Biochemist: The target is a phosphotransferase/anion transporter protein from Bacillota, perhaps one domain of it, and the binder is a 70-residue minibinder.
Target sequence: MSELFAKEHIKLNLDLKDKDAYLRYIAQLALELGIGKEAQGVYEGLVKRENEFATNLGGGIAIPHTKSEHILKPAVLVLKPRREVAWGDGGEEGVRVIIGILSRNEQGGNAHLELLASLARKLIDGVFKKILVTSGSEEEIFFLVEQALYS
Starting binder: MTEMQFQAIAEVLDGLRAERRARRRGRDGDAAYRRLLRNVFAFLADMLGLPLSYPIDEIFDEVERRLRAQ

This is the structural model for those sequences.
């Protein structure tokens, strides 16, 4: 089984038009990496979740996510736009880090819940968020997120 | 909910409560904290297969109740 997080899950210096373009990018990337079985279904799941309320955590980070039958294996993806991206209703800080979290639609919950909860705890840490937002190094980002998942 | 899932949620909830206590002294922190709390809880609810409309405070209470019952 593929790892939840790998270096090819990190995409830096992206310059897409808006939030919707990034959601489509996540879905397409999932298809290309063998995480999703087809991009439109993954994209629709992400949009459906965002429509409840935007996944903007503050501190420059969004966590678009979906649990879907179109996802073949769980994955965490990290995208870093070159420019802030509006994420949600007005007045919110734009995002510089987009953490896509893709989960299989399985009964009884999520097999990687411990790892994802560990990541979620780190995402409330202001220092962790600031380092993640300011880093331009794939290696540094990989290490930072790897430690958040497995520590 | 399995024991492992329950424990993972409890750890995140403890972190959120600690962060909430640290932020309560500032007025401009309340709105940012509520957004952080809502998003982290929604993420946890999604991972557990709970509906997003599930009351956040009841999720907190349910986890805390289970921790106290051992």
């Amino acid at each position: 089984m593929s790892e939840l997080f790998a270096k090819e899950h990190i995409k830096l210096n992206l310059d897409l038009k808006d939030k919707d373009a990034y959601l489509r990018y996540i879905a397409q990337l999932a298809l290309e990496l063998g995480i999703g079985k087809e991009a439109q279904g993954v994209y629709e799941g992400l949009v459906k979740r965002e429509n409840e309320f935007a996944t903007n955590l503050g501190g420059g980070i969004a966590i678009p996510h979906t649990k879907s039958e179109h996802i073949l294996k769980p994955a965490v993806l990290v995208l870093k736009p070159r420019r802030e991206v509006a994420w949600g209703d007005g007045g919110e800080e734009g995002v510089r880090v987009i953490i896509g979290i893709l989960s299989r639609n399985e009964q009884g919950g999520n097999a990687h819940l411990e790892l994802l909860a560990s990541l979620a705890r780190k995402l409330i840490d202001g220092v962790f968020k600031k380092i993640l937002v300011t880093s331009g190094s794939e290696e540094e980002i990989f290490f930072l997120v790897e430690q958040a998942l497995y520590s | 909910m399995t024991e492992m899932q329950f424990q993972a949620i409890a750890e995140v909830l403890d972190g959120l409560r600690a962060e909430r206590r640290a932020r309560r002294r500032g007025r401009d922190g309340d709105a940012a904290y509520r957004r952080l709390l809502r998003n982290v809880f929604a993420f946890l609810a999604d991972m557990l297969g709970l509906p997003l409309s599930y009351p956040i405070d009841e999720i907190f209470d349910e986890v805390e109740r289970r921790l106290r019952a051992q």
Where do they meet?

Structural biologist: Mostly through two binder helices. They cover a target helix that offers L113, L116, A117, A120 and I124, edged by charged E114 and R121. Nearby are a loop from F53 to L57 and strand residues including H65 and I101. Binder F43 sits among I63, H65, I101, L116 and A120, while binder D46 pairs with the target's R49. Structures and outcomes alike are computed, not measured: likely, but unverified.

Biochemist: First candidate: A8->Y on helix 1, with A42->S on helix 2. What is the predicted consequence for target engagement?

Structural biologist: Probably weaker engagement, so the incumbent stays. A8 rests on the target's L113 and E114, and A42 on F53. With both swaps, the model finds no placement it trusts, so new contacts can't be read. Tyrosine's bulk may be hard to fit where alanine sat, but the pair isn't separated.

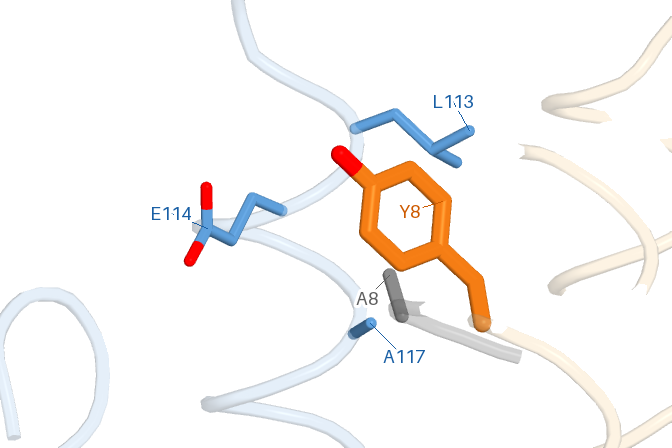
Close-up of A8->Y, old side chain gray and new one orange, with target residues L113, E114 and A117 in blue. The close-ups each come from a single predicted structure, whose polar contacts are dashed; some don't hold up in repeat predictions, and the text doesn't count them.

Biochemist: Next, three helix 2 swaps: L36->F, R38->H and V40->A. Is this a stronger or a weaker candidate?

Structural biologist: Weaker, it seems, and the incumbent holds. L36 lies on the target's I124, R38 on F53, and V40 only grazes L57 and I124. The variant's predicted placement is too uncertain to interpret. V40->A does remove nonpolar surface, which may contribute, but no single swap can be blamed.

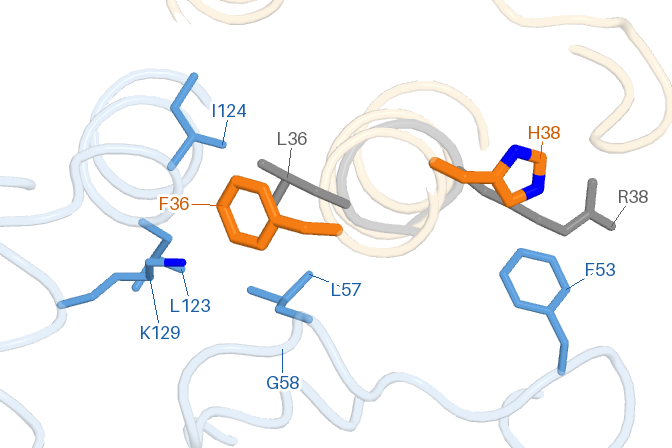
Close-up of L36->F and R38->H, with target residues F53, L57, G58, L123, I124 and K129.

Biochemist: Now F43->S and M47->A, both on helix 2. M47 touches the target's L113 and L116. Does the pair gain binding?

Structural biologist: No, it is predicted to lose binding, so neither swap is kept. F43 fills the pocket lined by I63, H65, I101, L116 and A120. Serine is small and polar, and alanine is short, so the likely cost is lost nonpolar contact. The model no longer settles on a pose.

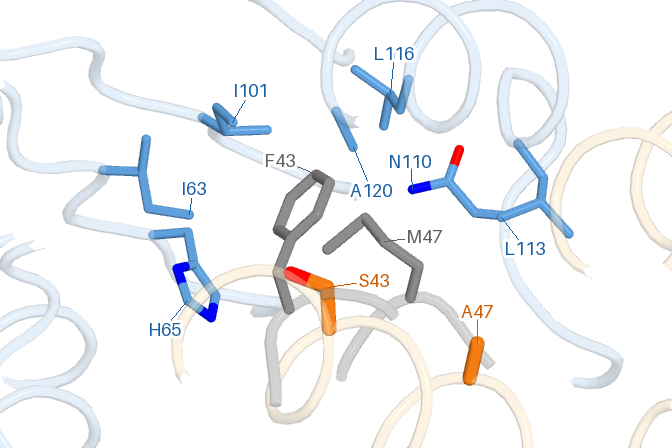
Close-up of F43->S and M47->A, laid onto the earlier design's pose, with target residues I63, H65, I101, N110, L113, L116 and A120.

Biochemist: F43->H instead, together with L48->V, where L48 lightly meets the target's L113. What would you predict for engagement?

Structural biologist: Probably weaker engagement; the incumbent is unchanged. Histidine keeps an aromatic ring but is more polar than phenylalanine, which may suit that largely nonpolar pocket less well. Valine is also shorter than leucine. Again the predicted pose is unreliable, and the two effects can't be split.

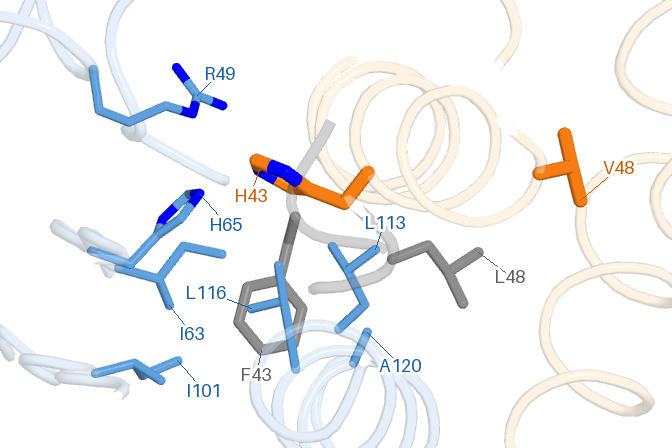
Close-up of F43->H and L48->V, with target residues R49, I63, H65, I101, L113, L116 and A120.

Biochemist: Consider Q7->R on helix 1, where Q7 has no steady contact with the target, plus L48->M on helix 2. Stronger or weaker?

Structural biologist: Much stronger, it seems, and this becomes the incumbent. R7 forms a salt bridge with the target's E114, and M48 now rests firmly on L113. Binder M4 also reaches L113, and E11 meets S118 and R121. Opposite charges at position 7 plausibly help, though the swaps arrive together and share the credit.

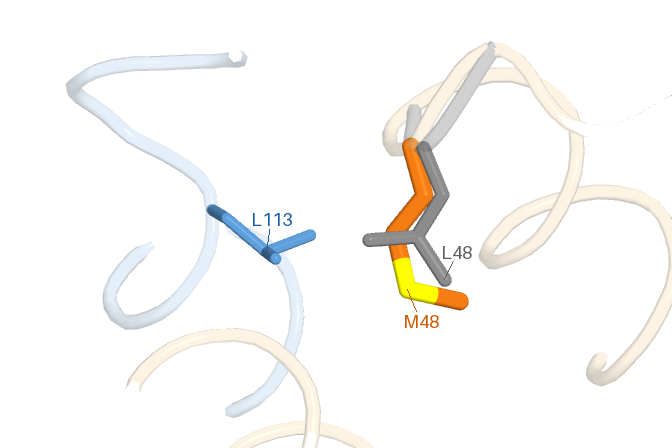
Close-up of L48->M beside target residue L113.

Biochemist: On that new incumbent, R7->L comes with L16->M, also on helix 1. L16 touches the target's I124. A gain-of-binding variant?

Structural biologist: No, it is predicted to lose binding by a wide margin, so R7 and L16 stay. M16 still touches I124, but L7 has no steady contact and the salt bridge to E114 is gone. Losing that charge pair is the likelier cause, though not an isolated one.

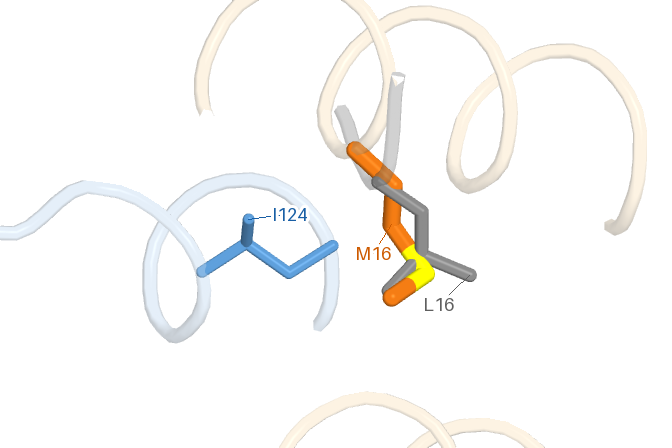
Close-up of L16->M beside target residue I124.

Biochemist: Three swaps now: I9->L and E11->Q on helix 1, and L52->I in the loop after helix 2. What is the predicted effect on engagement?

Structural biologist: Probably stronger engagement, and all three carry forward. Q11 hydrogen-bonds to the backbone of the target's E114 and keeps S118, though it gives up R121. I52 adds F53 to its contact with E52, while L9 still has no steady target contact. Neutral glutamine may sit more easily than glutamate near E114, but the gain belongs to the set. It comes even though D46 loses its salt bridge with R49.

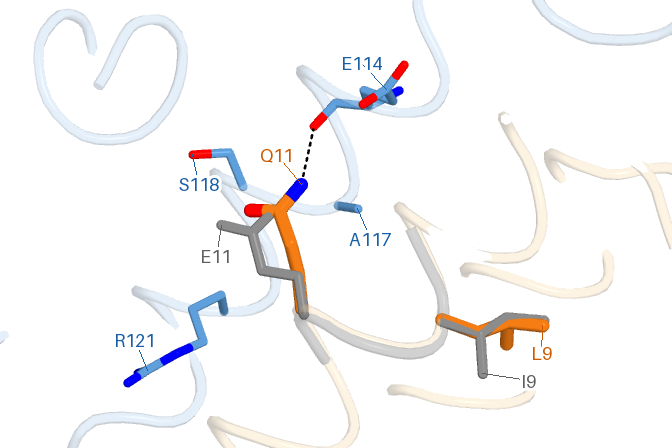
Close-up of E11->Q and I9->L, with target residues E114, A117, S118 and R121.

Biochemist: M4->F and E19->Q, both on helix 1. M4 lies on the target's L113 and E114; E19 is by I124, G126 and the acidic D125. Stronger or weaker?

Structural biologist: Much weaker, it seems, so the incumbent remains. F4 keeps both of M4's contacts. Q19 avoids the like charge near D125, but its hydrogen bond moves from the backbone of G126 to that of I124. R7 and A8 also lose packing against E114 and L113. Those losses may matter, but the contacts don't fully explain so large a drop.

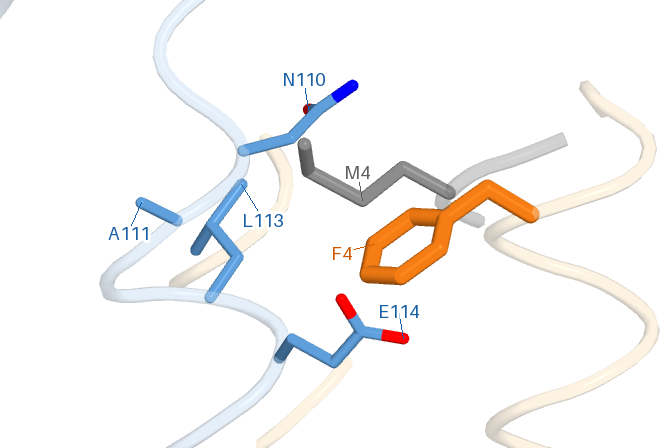
Close-up of M4->F, with target residues N110, A111, L113 and E114.

Biochemist: R7->Q on helix 1 with D46->E on helix 2, where D46 currently packs on the target's H65. Does this gain binding?

Structural biologist: No, a large predicted loss, and neither swap is kept. E46 gains a salt bridge with R49 and a hydrogen bond to H65. But uncharged Q7 loses its hold on E114, the whole pose shifts, and M4 leaves L113 and E114. The new pairing at 46 apparently doesn't repay those losses.

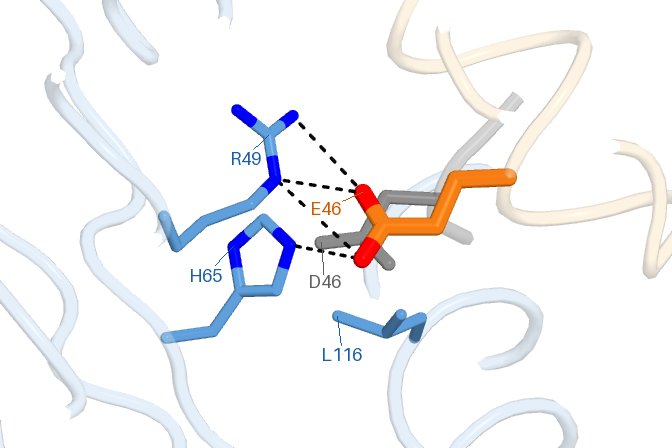
Close-up of D46->E, with the old binder laid onto the new pose and target residues R49, H65 and L116.

Biochemist: F43->S with M47->A comes up again, now on the updated incumbent, where M47 meets the target's H65 and L116. What consequence is predicted?

Structural biologist: Probably much weaker engagement, and the incumbent stands. The model once more can't place the binder reliably. As on the starting design, the inference is that small side chains leave the nonpolar pocket poorly filled. The improvements made elsewhere don't compensate.

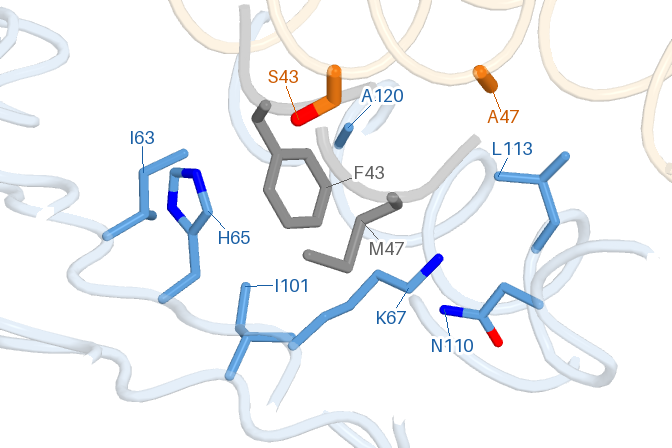
Close-up of F43->S and M47->A, laid onto the earlier design's pose, with target residues I63, H65, K67, I101, N110, L113 and A120.

Biochemist: Q5->V on helix 1 and D46->W on helix 2. Q5 only grazes the target's L113. Stronger or weaker?

Structural biologist: Much weaker, it seems; both swaps are dropped. V5 packs on L113 and E114, and W46 spreads over H65, T66, K67, I101 and S103. Yet M4 and A8 lose L113, and R7 loses packing on E114. Tryptophan's bulk may disturb the fit elsewhere, and it can't offer R49 the negative charge that aspartate does.

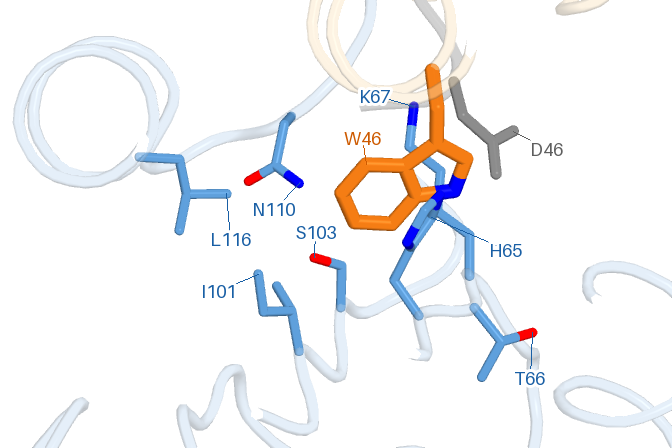
Close-up of D46->W, with target residues H65, T66, K67, I101, S103, N110 and L116.

Biochemist: R7->K, A42->Y and F43->Q together. Should this count as a gain-of-binding variant?

Structural biologist: No, it is predicted to lose binding heavily, and the incumbent stays. Lysine keeps the positive charge facing the target's E114, so charge alone doesn't account for the result. Polar glutamine in F43's nonpolar pocket is a likelier problem, and tyrosine crowding F53 may be another. With no dependable pose, that remains a guess.

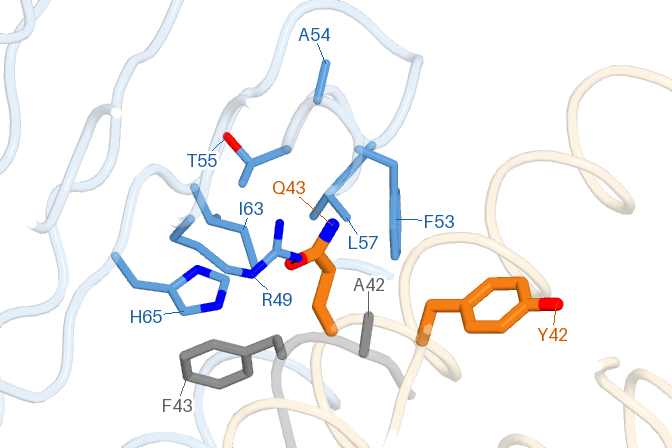
Close-up of F43->Q and A42->Y, with target residues R49, F53, A54, T55, L57, I63 and H65.

Biochemist: A8->I on helix 1, with R35->K and L36->M on helix 2. R35 has no steady contact in the incumbent, and L36 packs on the target's L57 and I124. The predicted consequence?

Structural biologist: Probably much weaker engagement, so nothing carries over. K35 gains a salt bridge with E92 and I8 keeps L113, but M36 loses L57. M4 and R7 also lose packing on L113 and E114. Those losses may outweigh the new charge pair, though the contacts don't settle it.

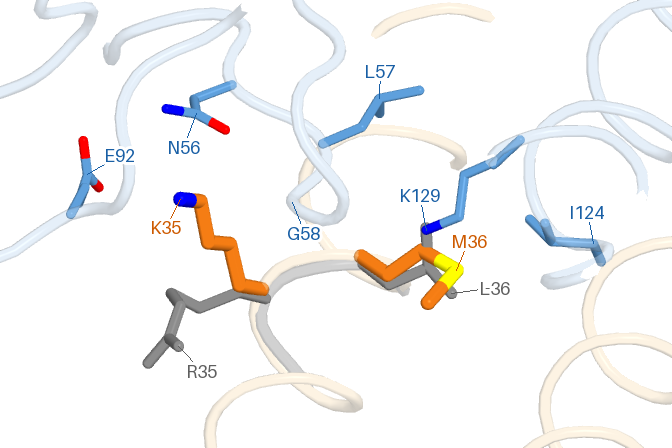
Close-up of L36->M and R35->K, with target residues N56, L57, G58, E92, I124 and K129.

Biochemist: Q11->S on helix 1 and V40->R on helix 2, where V40 rests on the target's I124. Stronger or weaker?

Structural biologist: Much weaker, it seems; Q11 and V40 remain. Shorter S11 loses both E114 and S118. R40 reaches L57 but comes near K129, another positive charge, and no longer packs on I124. The pose shifts too. Putting a charge where a nonpolar side chain sat is a plausible cost, not an isolated one.

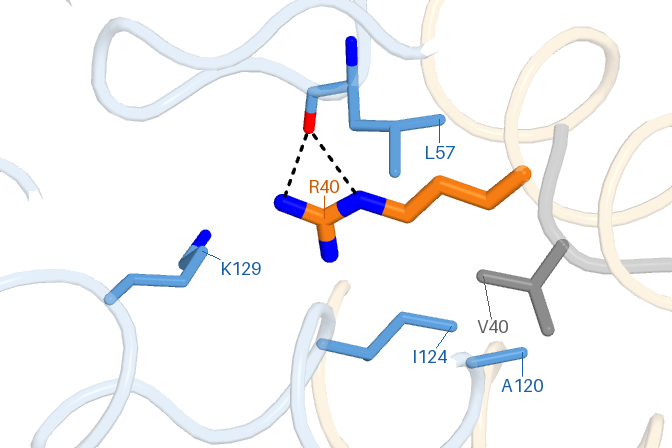
Close-up of V40->R, with target residues L57, A120, I124 and K129.

Biochemist: D14->G and L16->Y on helix 1, plus R38->F on helix 2. D14 pairs with the target's R121, and R38 packs on F53. Gain of binding?

Structural biologist: No, a large predicted loss, and the incumbent is untouched. G14 has no side chain to pair with R121, and Y16 loses I124. F38 still packs on F53, and D46 regains R49. The missing charge pair probably hurts, and glycine also tends to loosen a helix, but the three swaps aren't separated.

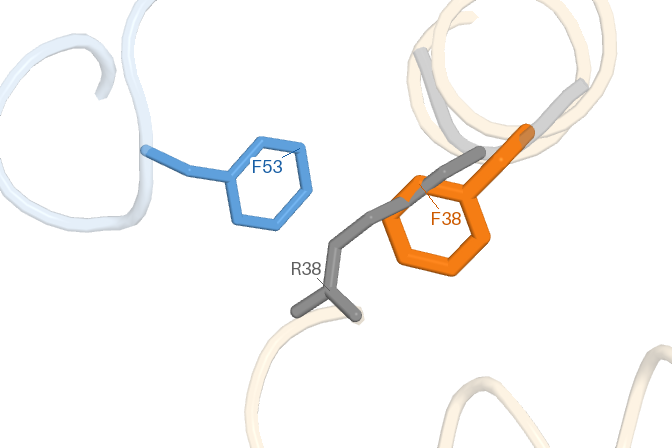
Close-up of R38->F beside target residue F53.

Biochemist: D46->E returns, this time with I52->P in the loop. I52 touches the target's E52 and F53. What happens to engagement?

Structural biologist: Probably much weaker engagement, so D46 and I52 stay. E46 again gains R49 and H65, while P52 trades F53 for R49. The pose shifts, and M4 and R7 lose contacts at L113 and E114. Glutamate's extra length may favor a different placement, but rigid proline could also contribute.

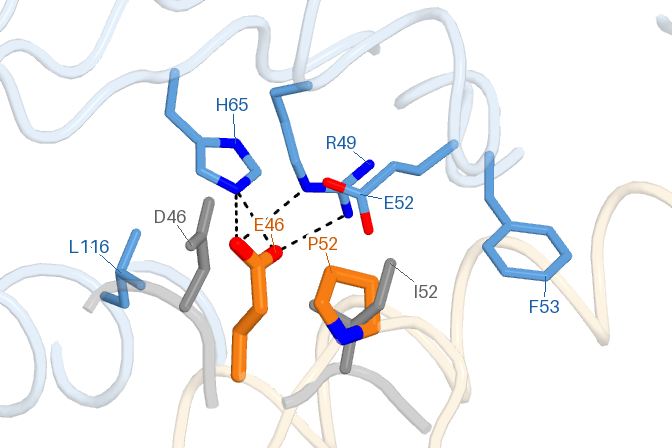
Close-up of D46->E and I52->P, with target residues R49, E52, F53, H65 and L116.

Biochemist: Q5->R and Q11->M on helix 1, with F43->Y on helix 2. Stronger or weaker?

Structural biologist: Much weaker, it seems, and none is kept. Y43 retains every target contact of F43 and adds a hydrogen bond to the backbone of L116. M11 packs on A117, S118 and R121 but loses its hydrogen bond to E114's backbone. R5 still only grazes L113. The contacts don't explain the size of this drop.

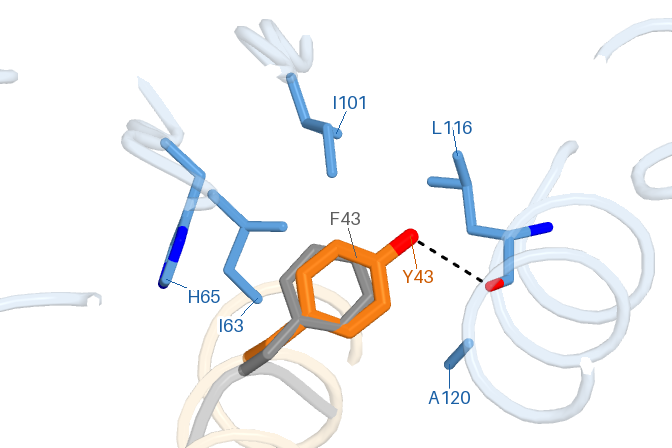
Close-up of F43->Y, with target residues I63, H65, I101, L116 and A120.

Biochemist: L37->R and V40->I, both on helix 2. L37 has no steady target contact. Does this pair gain binding?

Structural biologist: Yes, it is predicted to gain binding, and both swaps join the incumbent. I40 keeps I124 and adds L57 and A120, consistent with a larger nonpolar side chain covering more nonpolar surface. R37 still makes no steady contact. N39 now packs on T55 and L57, and D46 regains its salt bridge with R49. The pair shares the credit.

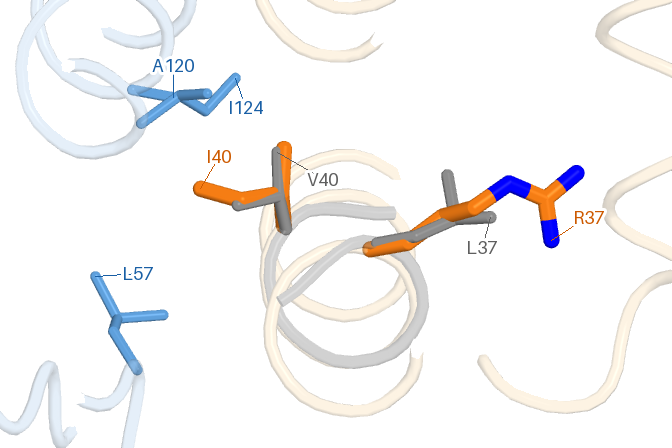
Close-up of V40->I and L37->R, with target residues L57, A120 and I124.

Biochemist: Which design ends up as the overall best?

Structural biologist: This last one, predicted to be far better than the start. It carries Q7->R, I9->L, E11->Q, L37->R, V40->I, L48->M and L52->I.
Final binder: MTEMQFRALAQVLDGLRAERRARRRGRDGDAAYRRLRRNIFAFLADMMGLPISYPIDEIFDEVERRLRAQ

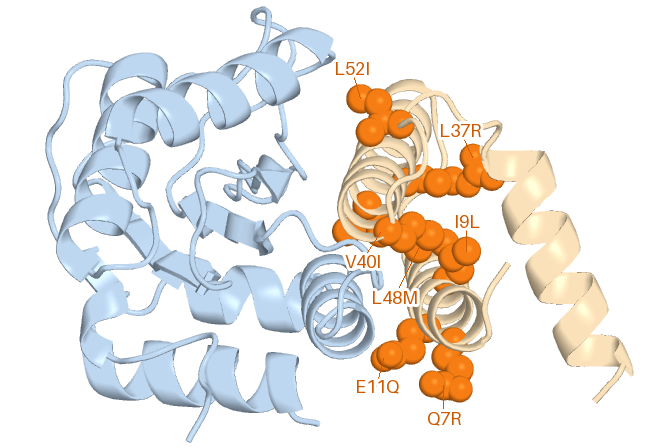
The whole final complex, target pale blue and binder pale orange, with side chains that differ from the start as orange spheres.

Biochemist: So what does this target want from a binder?

Structural biologist: The predictions favor phenylalanine at 43, in the pocket of I63, H65, I101, L116 and A120. Serine, histidine, glutamine and tyrosine all fare worse there, though always alongside other swaps. Around it, they favor nonpolar side chains: leucine at 16 and 36, isoleucine at 40, and methionine at 47 and 48.

At the edges, charge should be matched: arginine at 7 for the target's E114, aspartate at 14 for R121, and aspartate at 46 for R49 and H65. Leucine, glutamine and lysine at 7 all accompany losses, as do glutamate and tryptophan at 46. Glutamine suits 11, and isoleucine suits 52 better than proline.

Avoid polar or small replacements in the pocket, a positive charge at 40 near K129, and bulk at 8 or 42. Don't count on one added contact, either: several candidates gain one while M4 or R7 loses its hold on L113 or E114, and still rank lower. Most swaps come in groups, so these are leanings, not rules.